The target is a bacterial Rop family plasmid primer RNA-binding protein.

Target sequence: MSLSADEMKALQKEVSKKKRIATEWAGQMHDLAEERLPIGFEEIHTIAKATYDACLAWKEAADKLQAAESEAVSS

Starting nanobody (both chains are numbered sequentially): QVQLQESGGGLVQPGGSLRLSCAASGTLVSENAMGWYRQAPGKERELVASINKKGSTAYAESVEGRFTISRDNVKNTLYLQMNSLKPEDTAMYYCRDLNTGSWGQGTQVTVSS

Every structure and every effect on binding described here is computed, and none has been measured.

What happens when the starting nanobody takes Y59I+L98I, in CDR2 and CDR3? Predicted binding is reduced. An aromatic ring becomes a branched aliphatic group, and a leucine becomes its isomer. Neither the start nor the variant can be placed reliably on the target, so contacts offer no explanation. The start remains the incumbent, the best design so far.

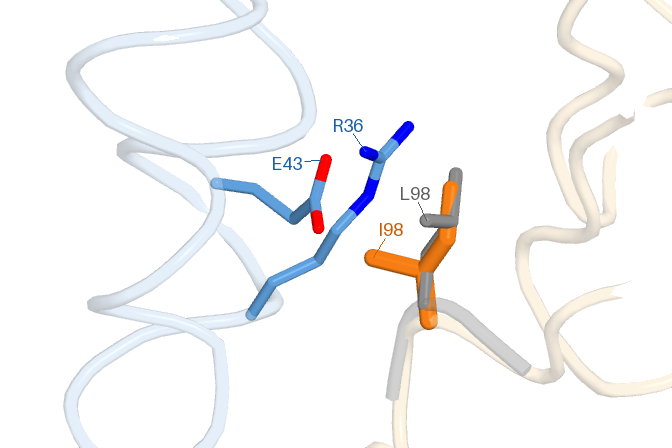
L98I is shown near the target's Arg36 and Glu43, with the old side chain gray, the new one orange and target residues blue. In every panel, a dashed line is a polar contact in that particular model; a bond that most other predictions lack is treated as absent in the text.

How does R96E+L98V, a pair within CDR3, compare? It is disfavored by the calculation. The charge at position 96 is reversed and the side chain at 98 shortened, but the binding mode is still undefined and neither change can be singled out. Both are dropped.

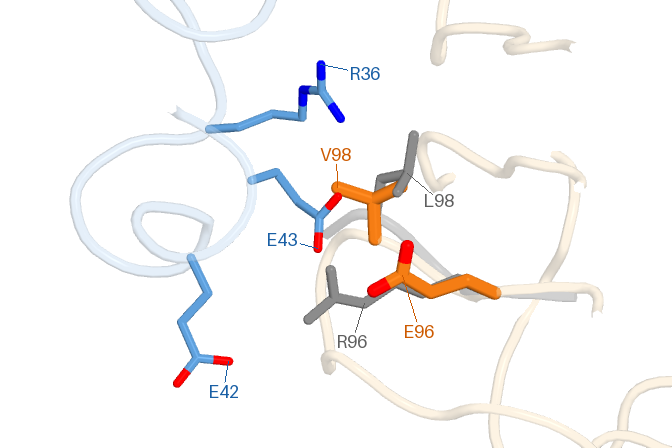
R96E+L98V is shown with the target's Arg36, Glu42 and Glu43.

What about N52Q+R96Y? Predicted affinity falls. The trial lengthens an amide in CDR2 and replaces a positive charge in CDR3 with an aromatic ring. Again there is no dependable complex to interpret, and the start is kept.

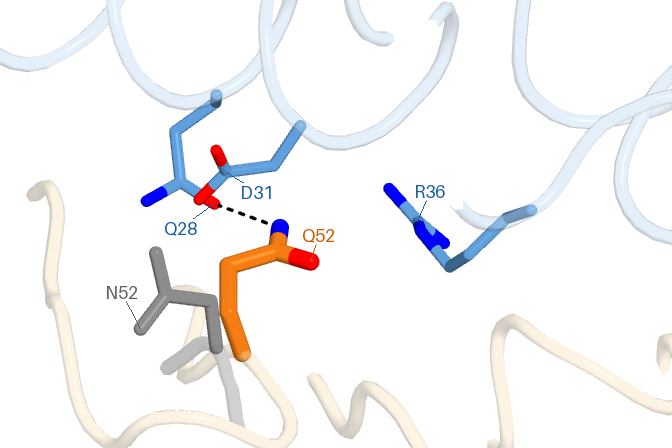
N52Q is shown with the target's Gln28, Asp31 and Arg36.

What does N52T do by itself? It is predicted to boost binding greatly. The nanobody now settles into a defined position, with Thr52 of CDR2 resting against Asp31 on a target helix. Threonine offers a methyl and a hydroxyl on a compact branched frame, which may fit this surface better than asparagine's wholly polar tip. This design becomes the incumbent.

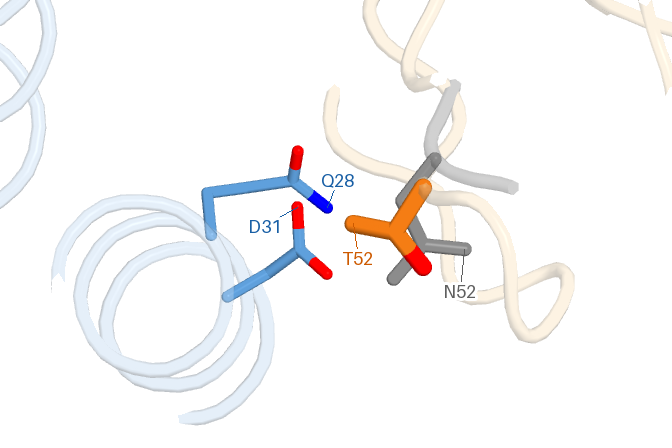
N52T is shown with the target's Gln28 and Asp31.

How does the same position respond to T52L? Predicted binding is essentially unchanged. Leucine keeps the contact with the target's Asp31 and also reaches Gln28. Elsewhere, the binder's Ser56 loses its backbone hydrogen bond to Gln28, and its Glu61 loses a salt bridge with the target's Lys18. The gain and losses may cancel, and a hydroxyl seems not to be essential at 52. Thr52 stays.

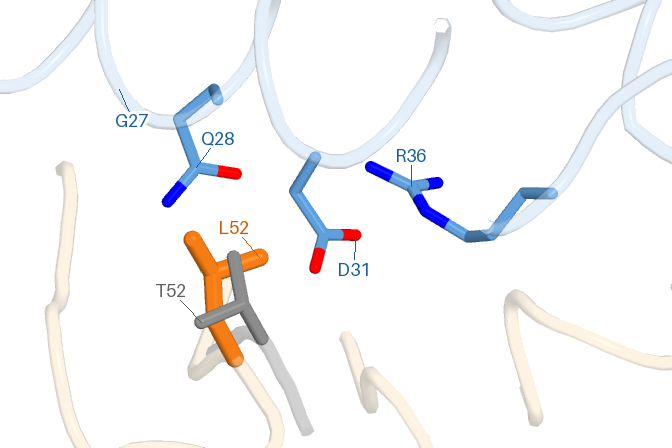
T52L is shown with the target's Gly27, Gln28, Asp31 and Arg36.

What follows from S50A+N99Q? Predicted affinity falls sharply. In the incumbent, Ser50 of CDR2 hydrogen-bonds to the target's Gln28, and Asn99 of CDR3 lies against the target's Arg36. Alanine removes the bonding hydroxyl, while glutamine moves the amide farther out. The variant has no well-defined placement, and either change could be responsible, so neither is kept.

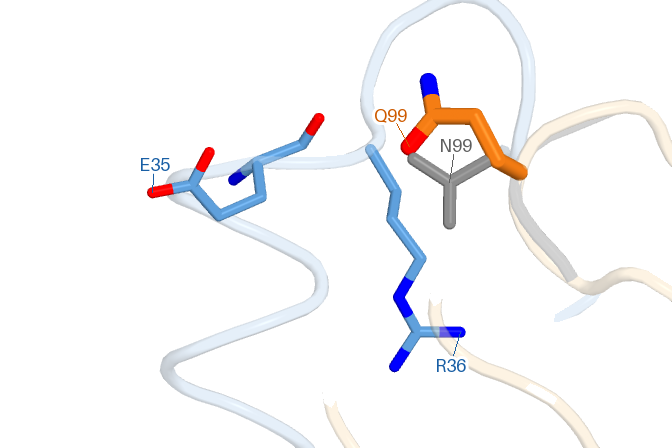
N99Q is overlaid on the incumbent's pose, beside the target's Glu35 and Arg36.

How does A58T+N99W fare? The calculation strongly disfavors it. The binder's Ala58, in CDR2, nestles against the target's Glu24, Trp25 and Gln28, where a branched threonine may lack room. Tryptophan also adds a great deal of bulk where Asn99 met Arg36. Crowding at either site could explain why the complex becomes uncertain, and the incumbent stands.

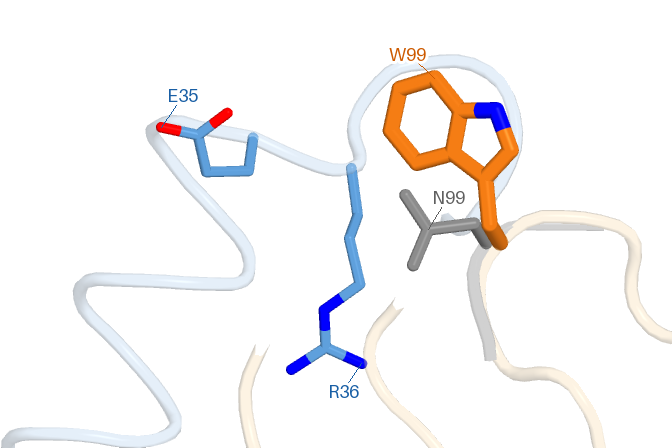
N99W is overlaid on the incumbent's pose, beside the target's Glu35 and Arg36.

What is the effect of T52N+N99T? Predicted binding is greatly reduced. The residues that touched the target's Asp31 and Arg36 are both replaced, and the nanobody no longer docks convincingly. Restoring Asn52 undoes the earlier large gain and could account for the loss alone, so this trial says little about threonine at 99. The pair is discarded.

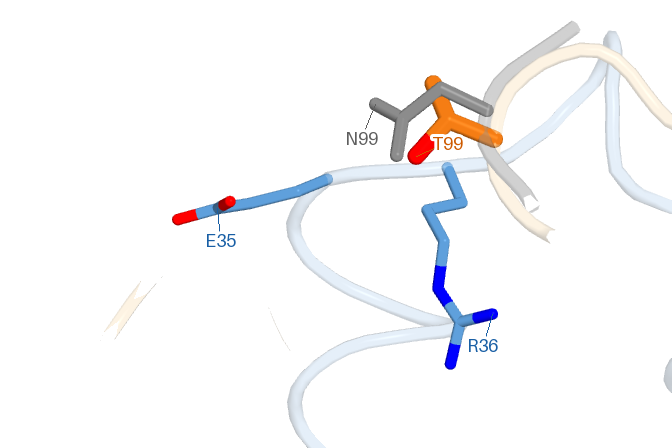
N99T is shown with the target's Glu35 and Arg36.

And what if those positions take T52H+N99R? This is predicted to diminish binding severely. Histidine brings a rigid polar ring to the spot beside the target's Asp31, and arginine puts a positive charge where Asn99 met the target's positive Arg36. Poor fit and repulsion are both plausible, but no trustworthy arrangement remains to distinguish them. Thr52 and Asn99 are retained.

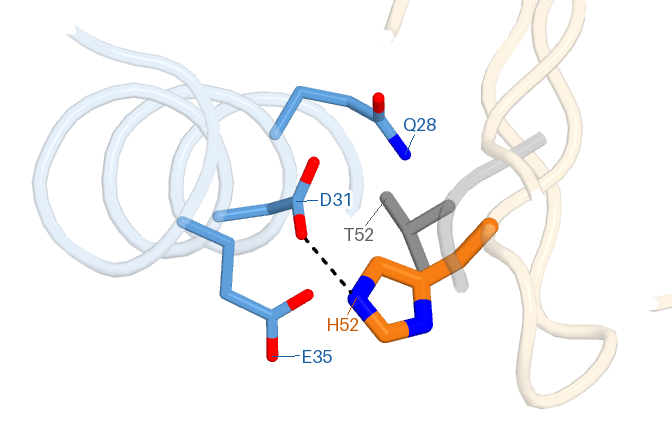
T52H is shown with the target's Gln28, Asp31 and Glu35.

What does S50L make of the CDR2 contact surface? Predicted affinity falls. Serine's hydrogen bond to the target's Gln28 gives way to leucine contacts with Trp25 and Ile47, and the nanobody shifts on the target. Although leucine finds hydrophobic partners, they apparently do not repay the lost bond and the displacement. Ser50 stays.

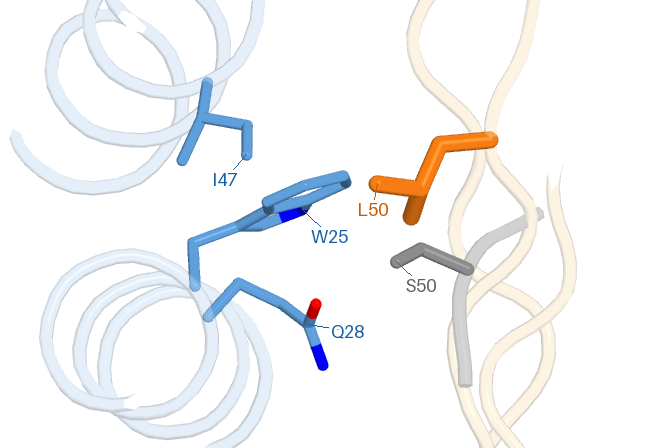
S50L is shown with the target's Trp25, Gln28 and Ile47.

Does S50D behave any differently? The calculation disfavors it too, and by a wide margin. Where serine bonded to the target's Gln28, aspartate leaves the complex unresolved. A carboxylate cannot donate a hydrogen bond and is costly to shield from water near the target's Trp25. Together, the variants at 50 suggest a preference for a small, neutral hydroxyl, which the incumbent keeps.

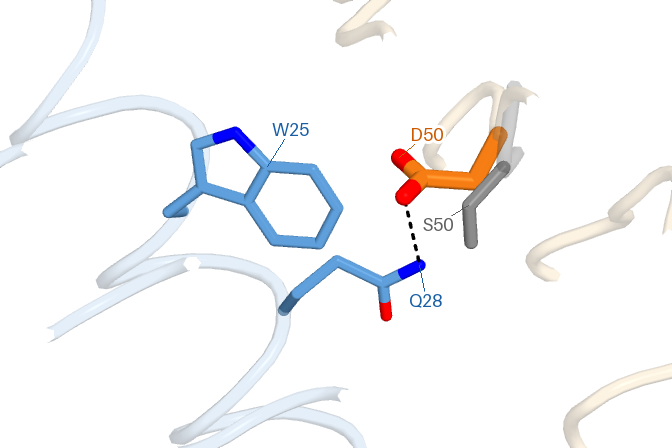
S50D is shown with the target's Trp25 and Gln28.

What comes of S56K, farther along CDR2? Predicted affinity stays about level. Position 56 hydrogen-bonds to the target's Gln28 through its backbone, and lysine preserves that bond, which probably explains why so different a side chain is tolerated. The binder's Glu61 gains contact with the target's Lys18 without an evident benefit, and the change is not adopted.

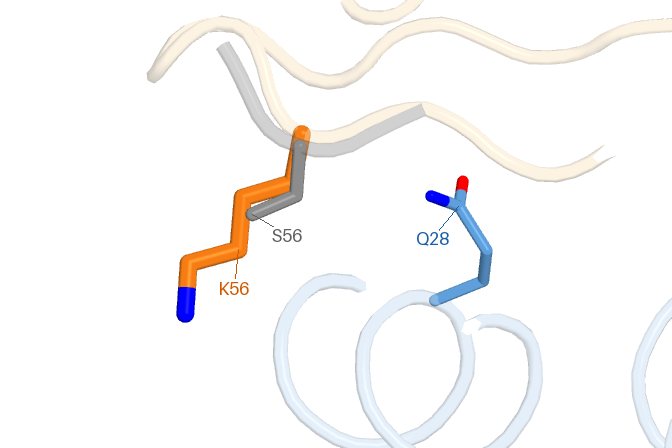
S56K is shown with the target's Gln28.

How does the calculation treat Y59F+R96K? It favors the pair. In CDR2, phenylalanine lacks tyrosine's hydroxyl but keeps the backbone hydrogen bond to the target's Trp25. In CDR3, Arg96 formed salt bridges with the target's Glu42 and Glu43, whereas Lys96 pairs only with Glu43. These contacts do not explain the gain, and neither change is tested alone. Both pass into the new incumbent.

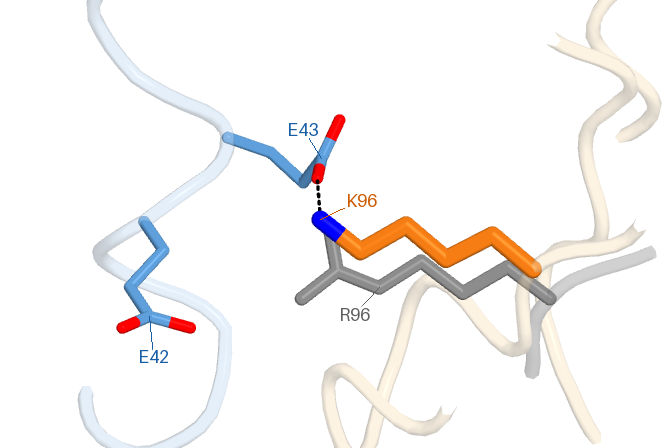
R96K is shown with the target's Glu42 and Glu43.

What happens with A33P+I51V? Predicted binding is reduced. Proline in CDR1 lies against the target's Arg36 as Ala33 did, and valine in CDR2 only grazes Gln28, like Ile51. Elsewhere, the binder's Ser50 gains contact with Trp25 and its Lys54 forms a salt bridge with Glu35, but its Glu61 approaches the target's similarly charged Glu14. That repulsion or proline's backbone constraint might contribute, though the cause is unclear. The pair is set aside.

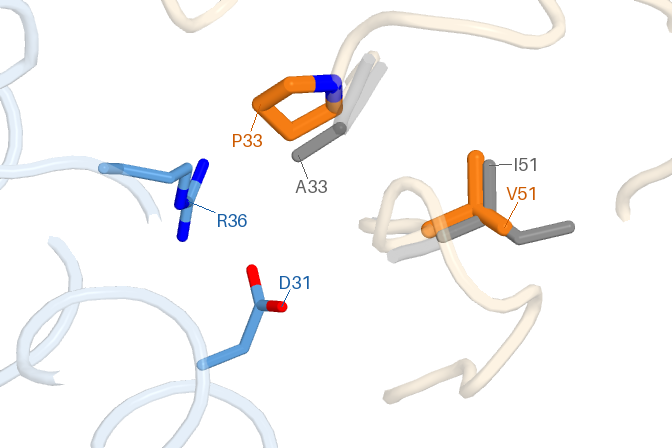
A33P+I51V is shown with the target's Asp31 and Arg36.

Where does S56Q+L98Q lead? Predicted affinity rises. Gln56 preserves the backbone hydrogen bond to the target's Gln28. In CDR3, Gln98 touches the target's Glu43 as leucine did and adds a hydrogen bond to Arg36, so an amide plausibly suits this charged patch better than a hydrocarbon.

The binder's Ser50 also gains contact with Trp25, its Lys96 settles against Glu43, and its Glu64 is no longer close to the target's negative Glu24. The credit cannot be divided between the two changes, and both are carried forward.

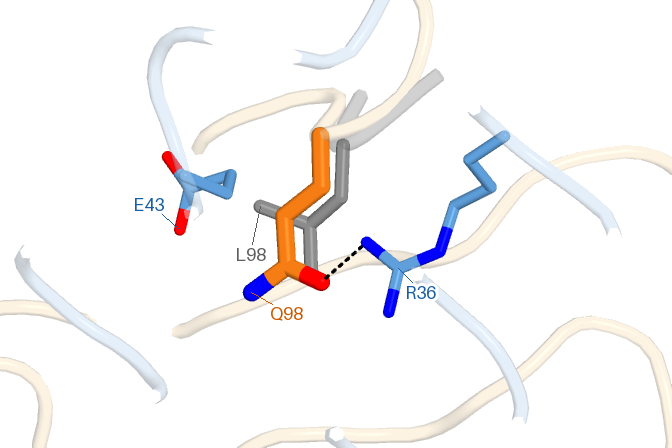
L98Q is shown with the target's Arg36 and Glu43.

What does A33N do in CDR1? It is predicted to diminish binding. Asparagine still meets the target's Arg36, but the binder's Asn99 loses its own contact there, and Lys96 fits less closely against Glu43. A new salt bridge from the binder's Lys54 to Glu35 does not make up the difference. A residue larger than alanine may disturb the way CDR3 sits, and Ala33 is kept.

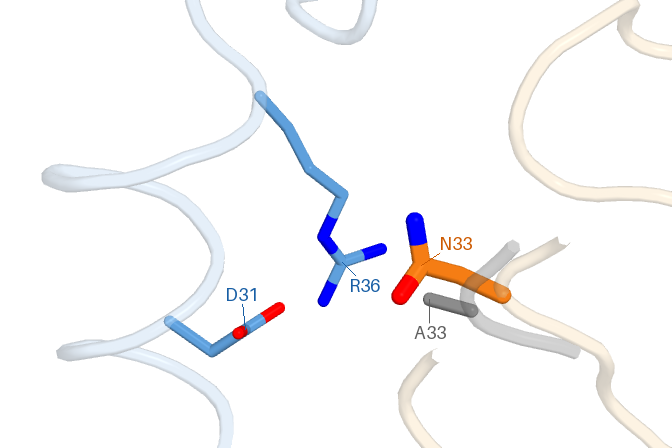
A33N is shown with the target's Asp31 and Arg36.

How does T52N+T57S compare with the incumbent? The calculation disfavors it. Asn52 still touches the target's Asp31, and Ser57, like the threonine it replaces in CDR2, only brushes Glu24 and Gln28. The contacts therefore reveal little. The earlier single change at 52 points to asparagine as the likelier cause, though serine may contribute. Both threonines stay.

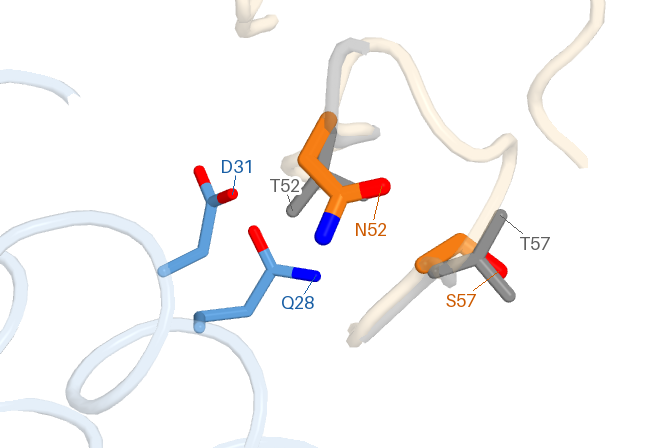
T52N+T57S is shown with the target's Gln28 and Asp31.

What results from A33W+A58E? Predicted affinity drops steeply. Tryptophan replaces a small residue next to the target's Arg36, while glutamate replaces one tucked against Glu24, Trp25 and Gln28. The variant cannot be positioned with any certainty. Crowding at either site, or repulsion from the target's Glu24, is a reasonable guess, and the incumbent is unchanged.

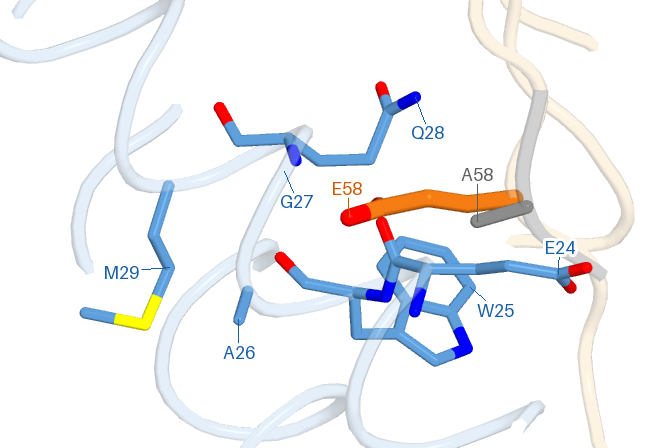
A58E is overlaid on the incumbent's pose, beside target residues including Glu24, Trp25 and Gln28.

The best design overall carries N52T+S56Q+Y59F+R96K+L98Q. Its predicted binding is greatly improved over the start, although the modelled interface is only moderately certain.

Final nanobody: QVQLQESGGGLVQPGGSLRLSCAASGTLVSENAMGWYRQAPGKERELVASITKKGQTAFAESVEGRFTISRDNVKNTLYLQMNSLKPEDTAMYYCKDQNTGSWGQGTQVTVSS

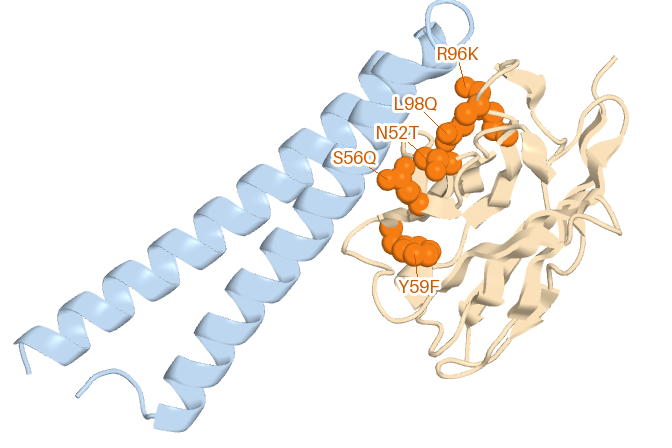
The final complex is shown with the target pale blue, the binder pale orange and the side chains that differ from the start as orange spheres.

The predictions favor a binder whose CDR2 lies closely along the target helix bearing Glu24, Trp25, Gln28 and Asp31. Binder position 52 has the clearest evidence, with threonine preferred to asparagine beside Asp31 and leucine about as good as threonine. Position 50 does best with serine, whose hydroxyl bonds to Gln28, and position 58 appears to need a small residue such as alanine. Positions 56 and 59 bond through their backbones and allow some variation in side chain.

On the charged patch around the target's Arg36 and Glu43, the favored design has Lys96 for a salt bridge, Gln98 for a hydrogen bond, and Ala33 and Asn99 against the arginine. Framework residues, untested in these trials, complete the modelled interface: the binder's Tyr37 bonds to Glu43, Leu47 rests on Trp25 and Thr46, and Glu61 and Glu64 pair with Lys18 and Arg20.

The predictions argue against leucine or aspartate at 50, asparagine at 52 and enlarging Ala33. Replacing Ala58 or Asn99 also looks risky, although those changes were only tried alongside others. An added hydrophobic contact or salt bridge is not enough to raise predicted affinity when existing contacts are given up for it.